The starting design is an 80-residue minibinder that lays its first strand alongside a strand of its target, phytanoyl-CoA dioxygenase domain-containing protein 1.

Target sequence: MQALARSLGLQMPVVLQSMYIFKQPHFGGEVSPHQDASFLYTEPLGRVLGMWIAVEDATLGNGCLWFIPGSHTSGVSRRMIRAPAGSVPCTSFLGSEPIRDNRLFVPTPVRRGTLVLIHGEVVHKSEQNLSDQSRQAYTFHLMEAADTVWSPENWLQPTAELPFPPLYT

Starting binder sequence: DDSEINGLEVVIPPYKFDDYVYFLYFRFEGDKVNLELVLERGDDVRIYKKTISREEFKKLMRIDLGSDEFFKVLKEILGL

Predicted structure:
């Protein structure tokens, strides 16, 4: 991934988080429309990049990604922040996710081993997996740390024990 | 490092420019990148392919995706 990040022109990329996603046959739930930068908020915007890797073919039937073309140009609709101390739940939202016309979404099926580059502000979702086939993906988020402020209101915060590691060694 | 991404296929989720929806696909092969652009407007579908250098890929990806400048440079690379 370092070679790709260099080709993309990232100067000081850090790894914010990673996760392995297993969307179970028949039961794997939908992921509602969202923008990653709502949760991974930076100043300025445009500094977060999602790296979504298909571990298996992602198809219409097993819950591929869907995107609203061009939706990354209008900022974020909301931000998830830490709730006041002692609150349940421990997070809250500034702003709200609008109801969007489902017809605006364009499916992005991809073959196993494909990398989907997800702009931090692009609106995307995935459907429930009603098929007999699993859909596995590995995702991680990069932030360009050069001239970027990670919001102190984000639920996710680095610590001395768990800093955001640099991608470049 | 080049071996790290050799054979990797990279998909840029669809973008909109004017009345077109466009899809960008890159496949890394050695020191080259195979670029495919698919433009859609209703039933009008056009596909453009070109092998570009890693340097051309880098120059393109430094431009804000979906901007007028991005599409201008993309067209120049493809000879459109």
């Amino acid at each position: 991934m370092q070679a790709l990040a260099r080709s993309l022109g990232l100067q000081m990329p850090v790894v914010l988080q990673s996760m392995y996603i297993f969307k179970q046959p028949h039961f794997g739930g939908e992921v509602s429309p969202h923008q990653d930068a709502s949760f991974l908020y930076t100043e300025p915007l445009g500094r977060v990049l999602g790296m979504w890797i298909a571990v298996e073919d992602a198809t219409l039937g097993n819950g591929c990604l869907w995107f609203i073309p061009g939706s990354h140009t209008s900022g974020v609709s909301r931000r998830m922040i830490r709730a006041p101390a002692g609150s349940v739940p421990c997070t809250s939202f500034l702003g709200s996710e609008p109801i969007r016309d489902n017809r605006l979404f364009v499916p992005t099926p991809v073959r196993r081993g494909t990398l989907v580059l997800i702009h931090g502000e692009v609106v995307h979702k995935s459907e429930q997996n009603l098929s007999d086939q699993s859909r596995q993906a590995y995702t991680f988020h990069l932030m360009e740390a050069a001239d970027t402020v990670w919001s102190p209101e984000n639920w996710l915060q680095p610590t001395a024990e768990l800093p955001f590691p640099p991608l470049y060694t | 490092d080049d071996s790290e991404i050799n054979g990797l296929e990279v998909v840029i989720p669809p973008y909109k420019f004017d009345d077109y929806v466009y899809f960008l696909y890159f496949r890394f092969e050695g020191d080259k990148v195979n670029l495919e652009l698919v433009l859609e407007r209703g039933d009008d579908v056009r596909i453009y392919k070109k092998t570009i250098s890693r340097e051309e890929f880098k120059k393109l990806m430094r431009i804000d995706l979906g901007s007028d400048e991005f599409f201008k440079v993309l067209k120049e690379i493809l000879g459109l």

The backbones of binder Glu9 and Val11 hydrogen-bond to the target strand containing Leu115 and Leu117. Just beyond, binder Pro13 and Pro14 rest against target Phe67, while the binder's first helix meets the target's N-terminal helix. Every structure and every change in binding described here comes from computation, not from measurement. Each variant is made from, and compared with, the best design so far, called the baseline.

## Variant 1: F23Y

Binder Phe23, in the third strand, rests on target Val106. With F23Y, predicted affinity is essentially unchanged, and the baseline stays. Tyrosine keeps the contact, suggesting that its hydroxyl adds little. Elsewhere, binder Glu4 loses its hydrogen bonds to the backbone of target Gln2 and Ala3.

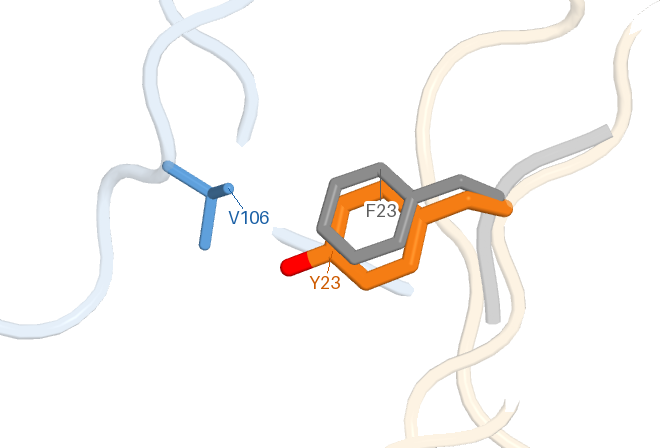
F23Y beside target Val106, with the old side chain in gray, the new one in orange and the target in blue. Each close-up shows one of several predicted models, with close polar atoms joined by dashes; the text counts only contacts that most of the models share.

## Variant 2: D1E, L8Y, P13I

Binder Asp1 grazes target Ala3, binder Leu8 lies on target Leu115, and the binder's loop residue Pro13 fits against target Phe67, Val116 and Leu117. Combining D1E, L8Y and P13I makes the design far less likely to bind, by the model, and all three are dropped. No reliable pose emerges. Losing proline's rigid ring or crowding the strand with tyrosine could be responsible, but the effects cannot be separated.

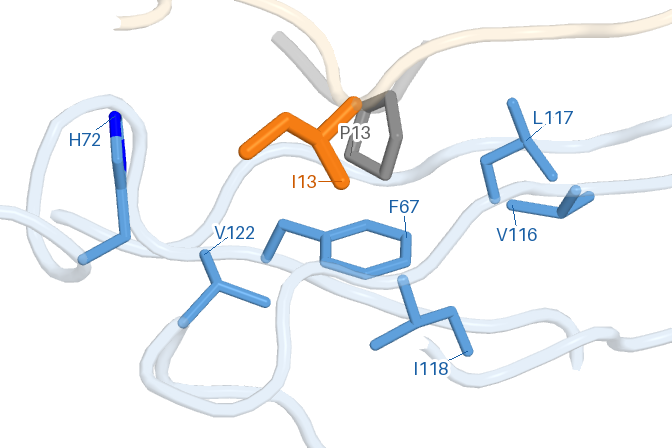
P13I among target Phe67, His72, Val116, Leu117, Ile118 and Val122.

## Variant 3: P14N

In the same binder loop, Pro14 touches target Phe67, Pro69 and Val106. The modelled interaction gets weaker with P14N, so proline stays. Asparagine gains a backbone hydrogen bond with target Gly70 but leaves Val106, and other binder residues lose contacts with target Val110, Leu117 and Leu4. Proline probably both covers this nonpolar patch and holds its neighbors in place.

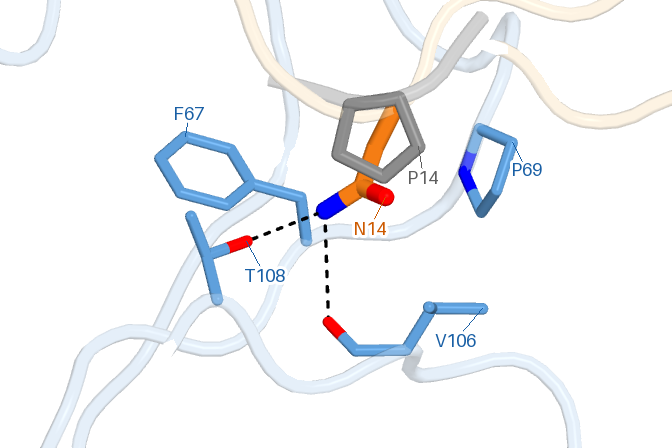
P14N with target Phe67, Pro69, Val106 and Thr108.

## Variant 4: K16T

K16T shortens a residue of the binder's second strand that leans on target Pro69. It is expected neither to help nor to hurt, and is not kept. Threonine only brushes Pro69, so that contact appears to contribute little.

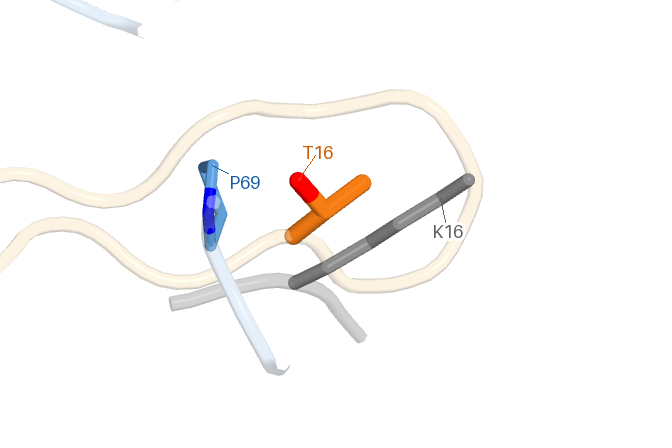
K16T next to target Pro69.

## Variant 5: E4Y, E9F, L65Q

Binder Glu4 hydrogen-bonds to the target's N-terminal backbone, and binder Glu9 forms a salt bridge with target Arg111 and a hydrogen bond with Thr114. The backbone of binder Leu65 bonds to target His72. With E4Y, E9F and L65Q, predicted affinity falls sharply, and the baseline is retained. The model cannot place this binder with confidence. The aromatic rings plausibly fail to replace the glutamates' polar interactions, though no single edit can be blamed.

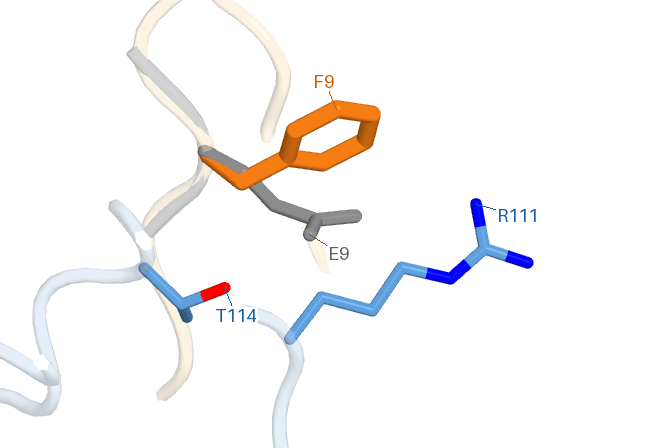
E9F with target Arg111 and Thr114.

## Variant 6: F57Y

Phe57, in the binder's first helix, contacts target Leu4, Ser7 and Leu8. The F57Y variant is inferior by the score and is set aside. Tyrosine hydrogen-bonds to Ser7 and leaves both leucines. A larger ring with a polar tip may be hard to accommodate against this mostly nonpolar helix face.

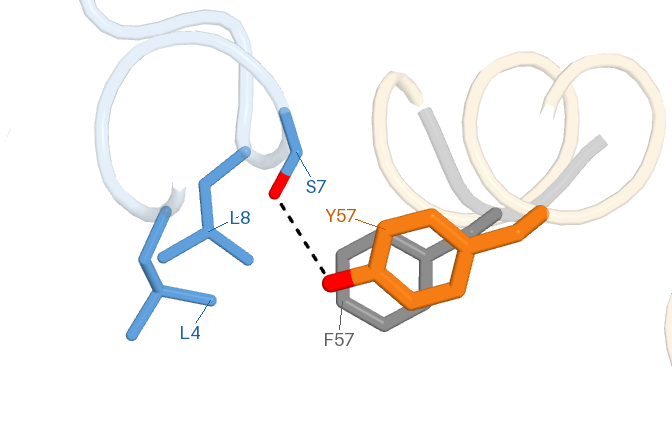
F57Y facing target Leu4, Ser7 and Leu8.

## Variant 7: F23Y, E36K, E69K

F23Y returns at the contact with target Val106, joined by E36K in the binder's fourth strand and E69K in its second helix, where neither glutamate steadily touches the target. Predicted affinity rises, and all three edits enter the baseline. Tyr23 stays on Val106, the lysines find no lasting partner, and binder Glu9 loses its hydrogen bond to target Thr114. These contacts do not explain the gain. Since F23Y alone is neutral, the charge reversals may matter, perhaps through overall electrostatics.

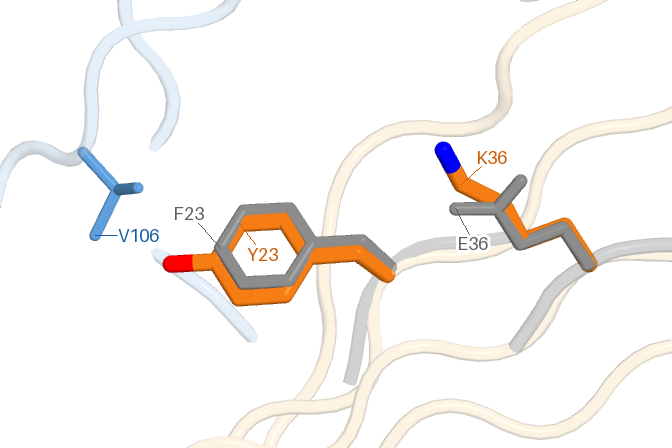
F23Y and E36K, shown with target Val106.

## Variant 8: F57L

In this baseline, binder Phe57 lies against target Ser7 and Leu8. F57L makes the design more likely to bind, by the model, and is carried forward. Leucine scarcely reaches Ser7, but neighboring binder Lys58 gains a backbone hydrogen bond with that serine. A smaller nonpolar side chain may let the helices settle together, which would also fit the result with bulky tyrosine.

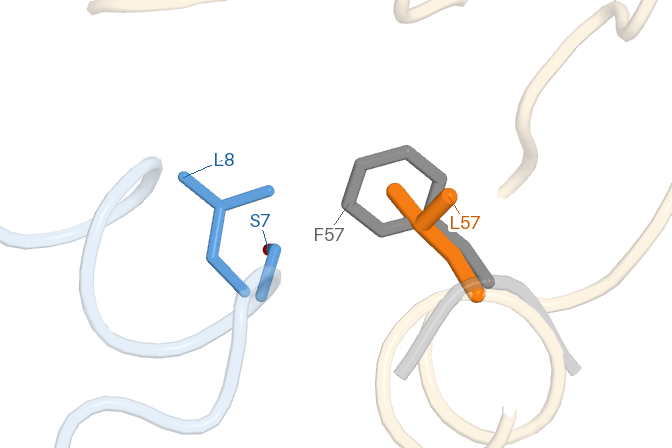
F57L opposite target Ser7 and Leu8.

## Variant 9: N6D

Binder Asn6 sits in a loop with no persistent target contact. N6D leaves the modelled interaction about as strong as before and is not adopted. Aspartate also finds no partner, which probably explains why the charge matters little.

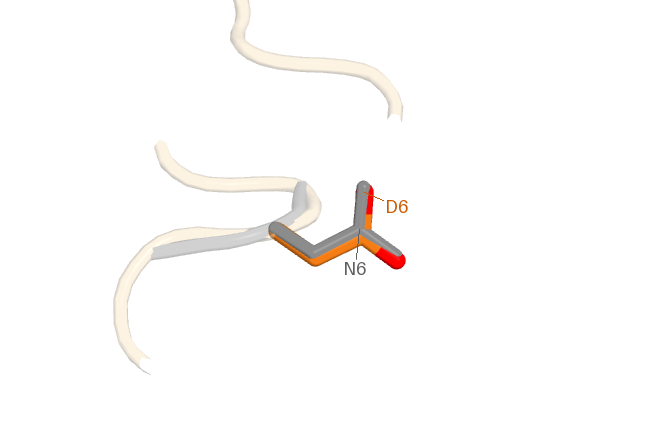
N6D, with no target residue near enough to be drawn.

## Variant 10: Y15M

Tyr15, in the binder's second strand, rests against target His72. Y15M is expected to help, and joins the baseline. Methionine only skims target Pro69 and Gly70, while binder Leu8 comes off target Leu115. A flexible side chain might relieve strain here, but the contacts offer no clear explanation.

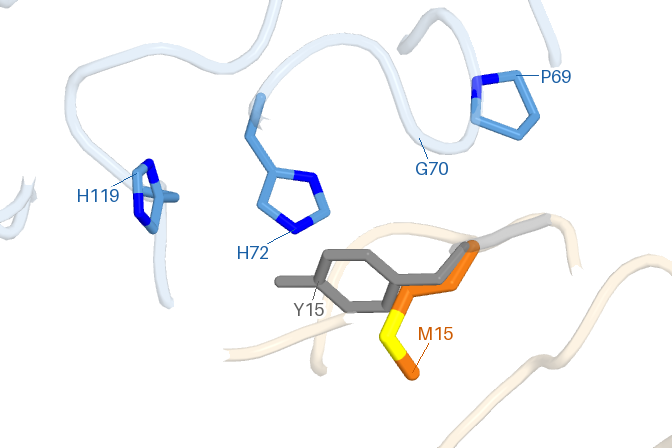
Y15M near target Pro69, Gly70, His72 and His119.

## Variant 11: Y23W

Y23W enlarges the binder ring that covers target Val106. The variant is level with the baseline by the score, so tyrosine remains. Tryptophan still covers Val106. Binder Val11 and Lys58 gain packing with target Val116 and Ser7, respectively, while binder Glu9 loses its salt bridge. These shifts may cancel, and the position seems tolerant of different aromatic rings.

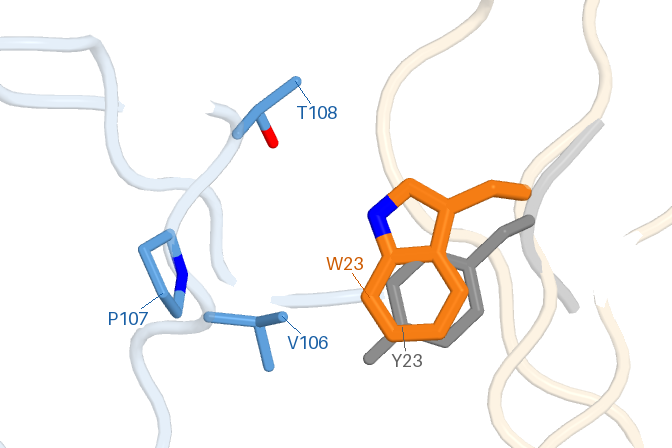
Y23W alongside target Val106, Pro107 and Thr108.

## Variant 12: E9W, V11I, P14L

Binder Glu9 pairs with target Arg111, binder Val11 touches target Val110 and Thr114, and binder Pro14 covers target Phe67, Pro69 and Val106. Under E9W, V11I and P14L, the modelled interaction gets much weaker, and none is kept. The strand pairing survives, but the salt bridge disappears and isoleucine shifts to target Val116. Leucine trades proline's packing for a backbone bond with target Gly70. That resembles P14N and suggests a displaced loop, although any of the three edits could contribute.

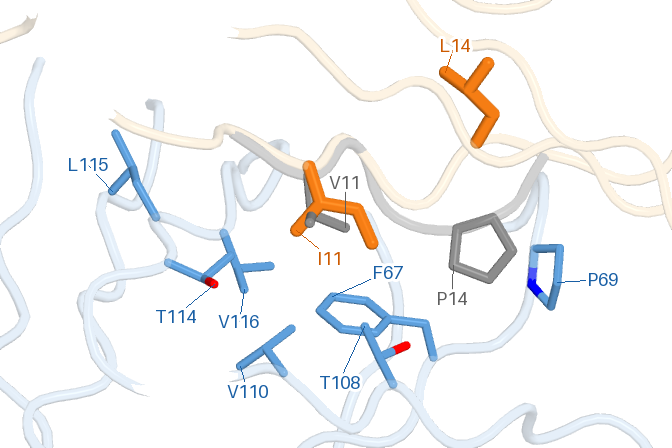
V11I and P14L with target Phe67, Pro69, Val110, Thr114 and Val116.

## Variant 13: V10I, P14V, M15Y

V10I alters a binder strand residue lying on target Leu115 and Leu117, P14V replaces the loop proline, and M15Y restores tyrosine where methionine grazes target Pro69 and Gly70. The result is far inferior by the score, and the baseline holds. Isoleucine additionally reaches target Leu4, but valine and tyrosine make only glancing contact with Pro69 and Gly70. Binder Pro13 leaves target Leu117, as it does with the other Pro14 replacements. Losing proline is again a likely cause, though it is not isolated here.

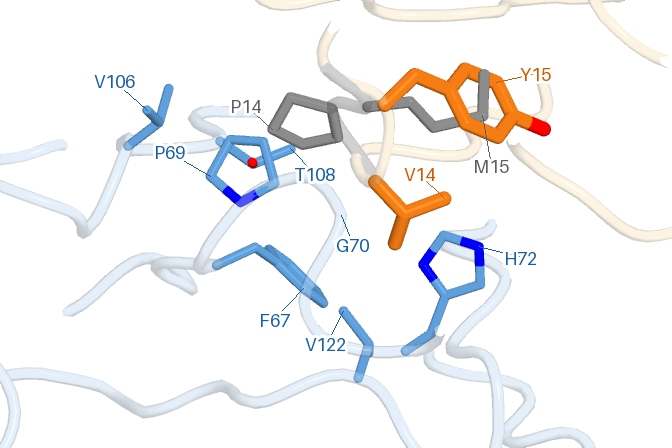
P14V and M15Y near target Phe67, Pro69, Gly70, His72 and Val106.

## Variant 14: R62Q

Arg62, in the binder's first helix, lightly touches target Leu8 and Gly9. Predicted affinity holds steady with R62Q, which is not retained. Glutamine just brushes Gly9, consistent with a peripheral position.

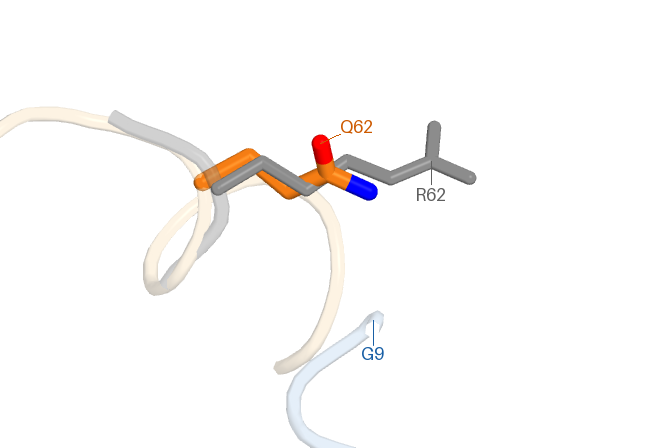
R62Q beside target Gly9.

## Variant 15: R54Y

In the same binder helix, Arg54 makes marginal contact with target Ala3 and Ser7. R54Y is expected to hurt, so arginine stays. Tyrosine grazes Ser7, and binder Leu8 regains target Leu115, but binder Glu4 and Lys58 lose their hydrogen bonds to target Met1 and Ser7. The rigid ring may disturb how the target helix sits.

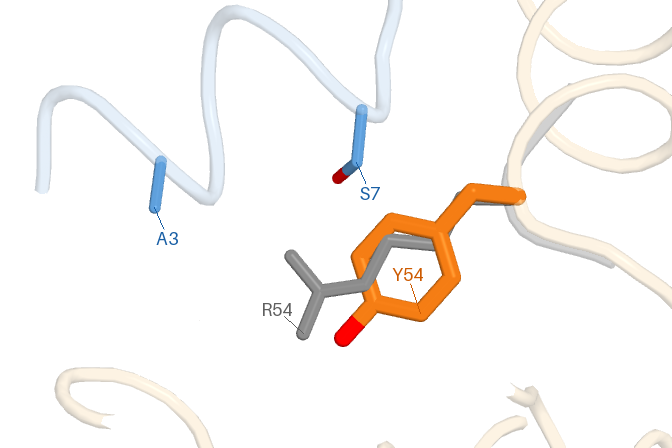
R54Y with target Ala3 and Ser7.

## The resulting design

The best design is variant 10, carrying Y15M, F23Y, E36K, F57L and E69K. By the model, it is far more likely to bind than the starting design, and its interface is predicted with confidence.

Final binder sequence: DDSEINGLEVVIPPMKFDDYVYYLYFRFEGDKVNLKLVLERGDDVRIYKKTISREELKKLMRIDLGSDKFFKVLKEILGL

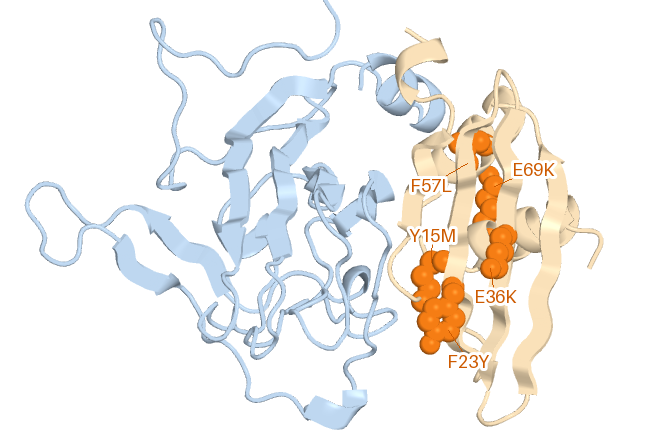
The final complex, with the target in pale blue, the binder in pale orange and side chains that differ from the start as orange spheres.

The predictions favor a binder strand that pairs with target Leu115 and Leu117, with nonpolar side chains at binder positions 10 to 12 and a glutamate at 9 facing target Arg111. Prolines at binder positions 13 and 14 then cover the patch around target Phe67. Among these, the evidence is firmest for Pro14, the only one edited alone.

Around that core, the model accepts any of the three aromatics tried at binder position 23, and prefers methionine to tyrosine at 15 and leucine to a ring at 57. Lysines at 36 and 69 are favored only as part of a combined change, while positions 6, 16 and 62 are indifferent to the edits tried. The predictions argue against replacing Pro14, placing tyrosine at 54 or 57 beside the target helix, or adding bulk at several positions of the pairing strand and its flanking loops at once.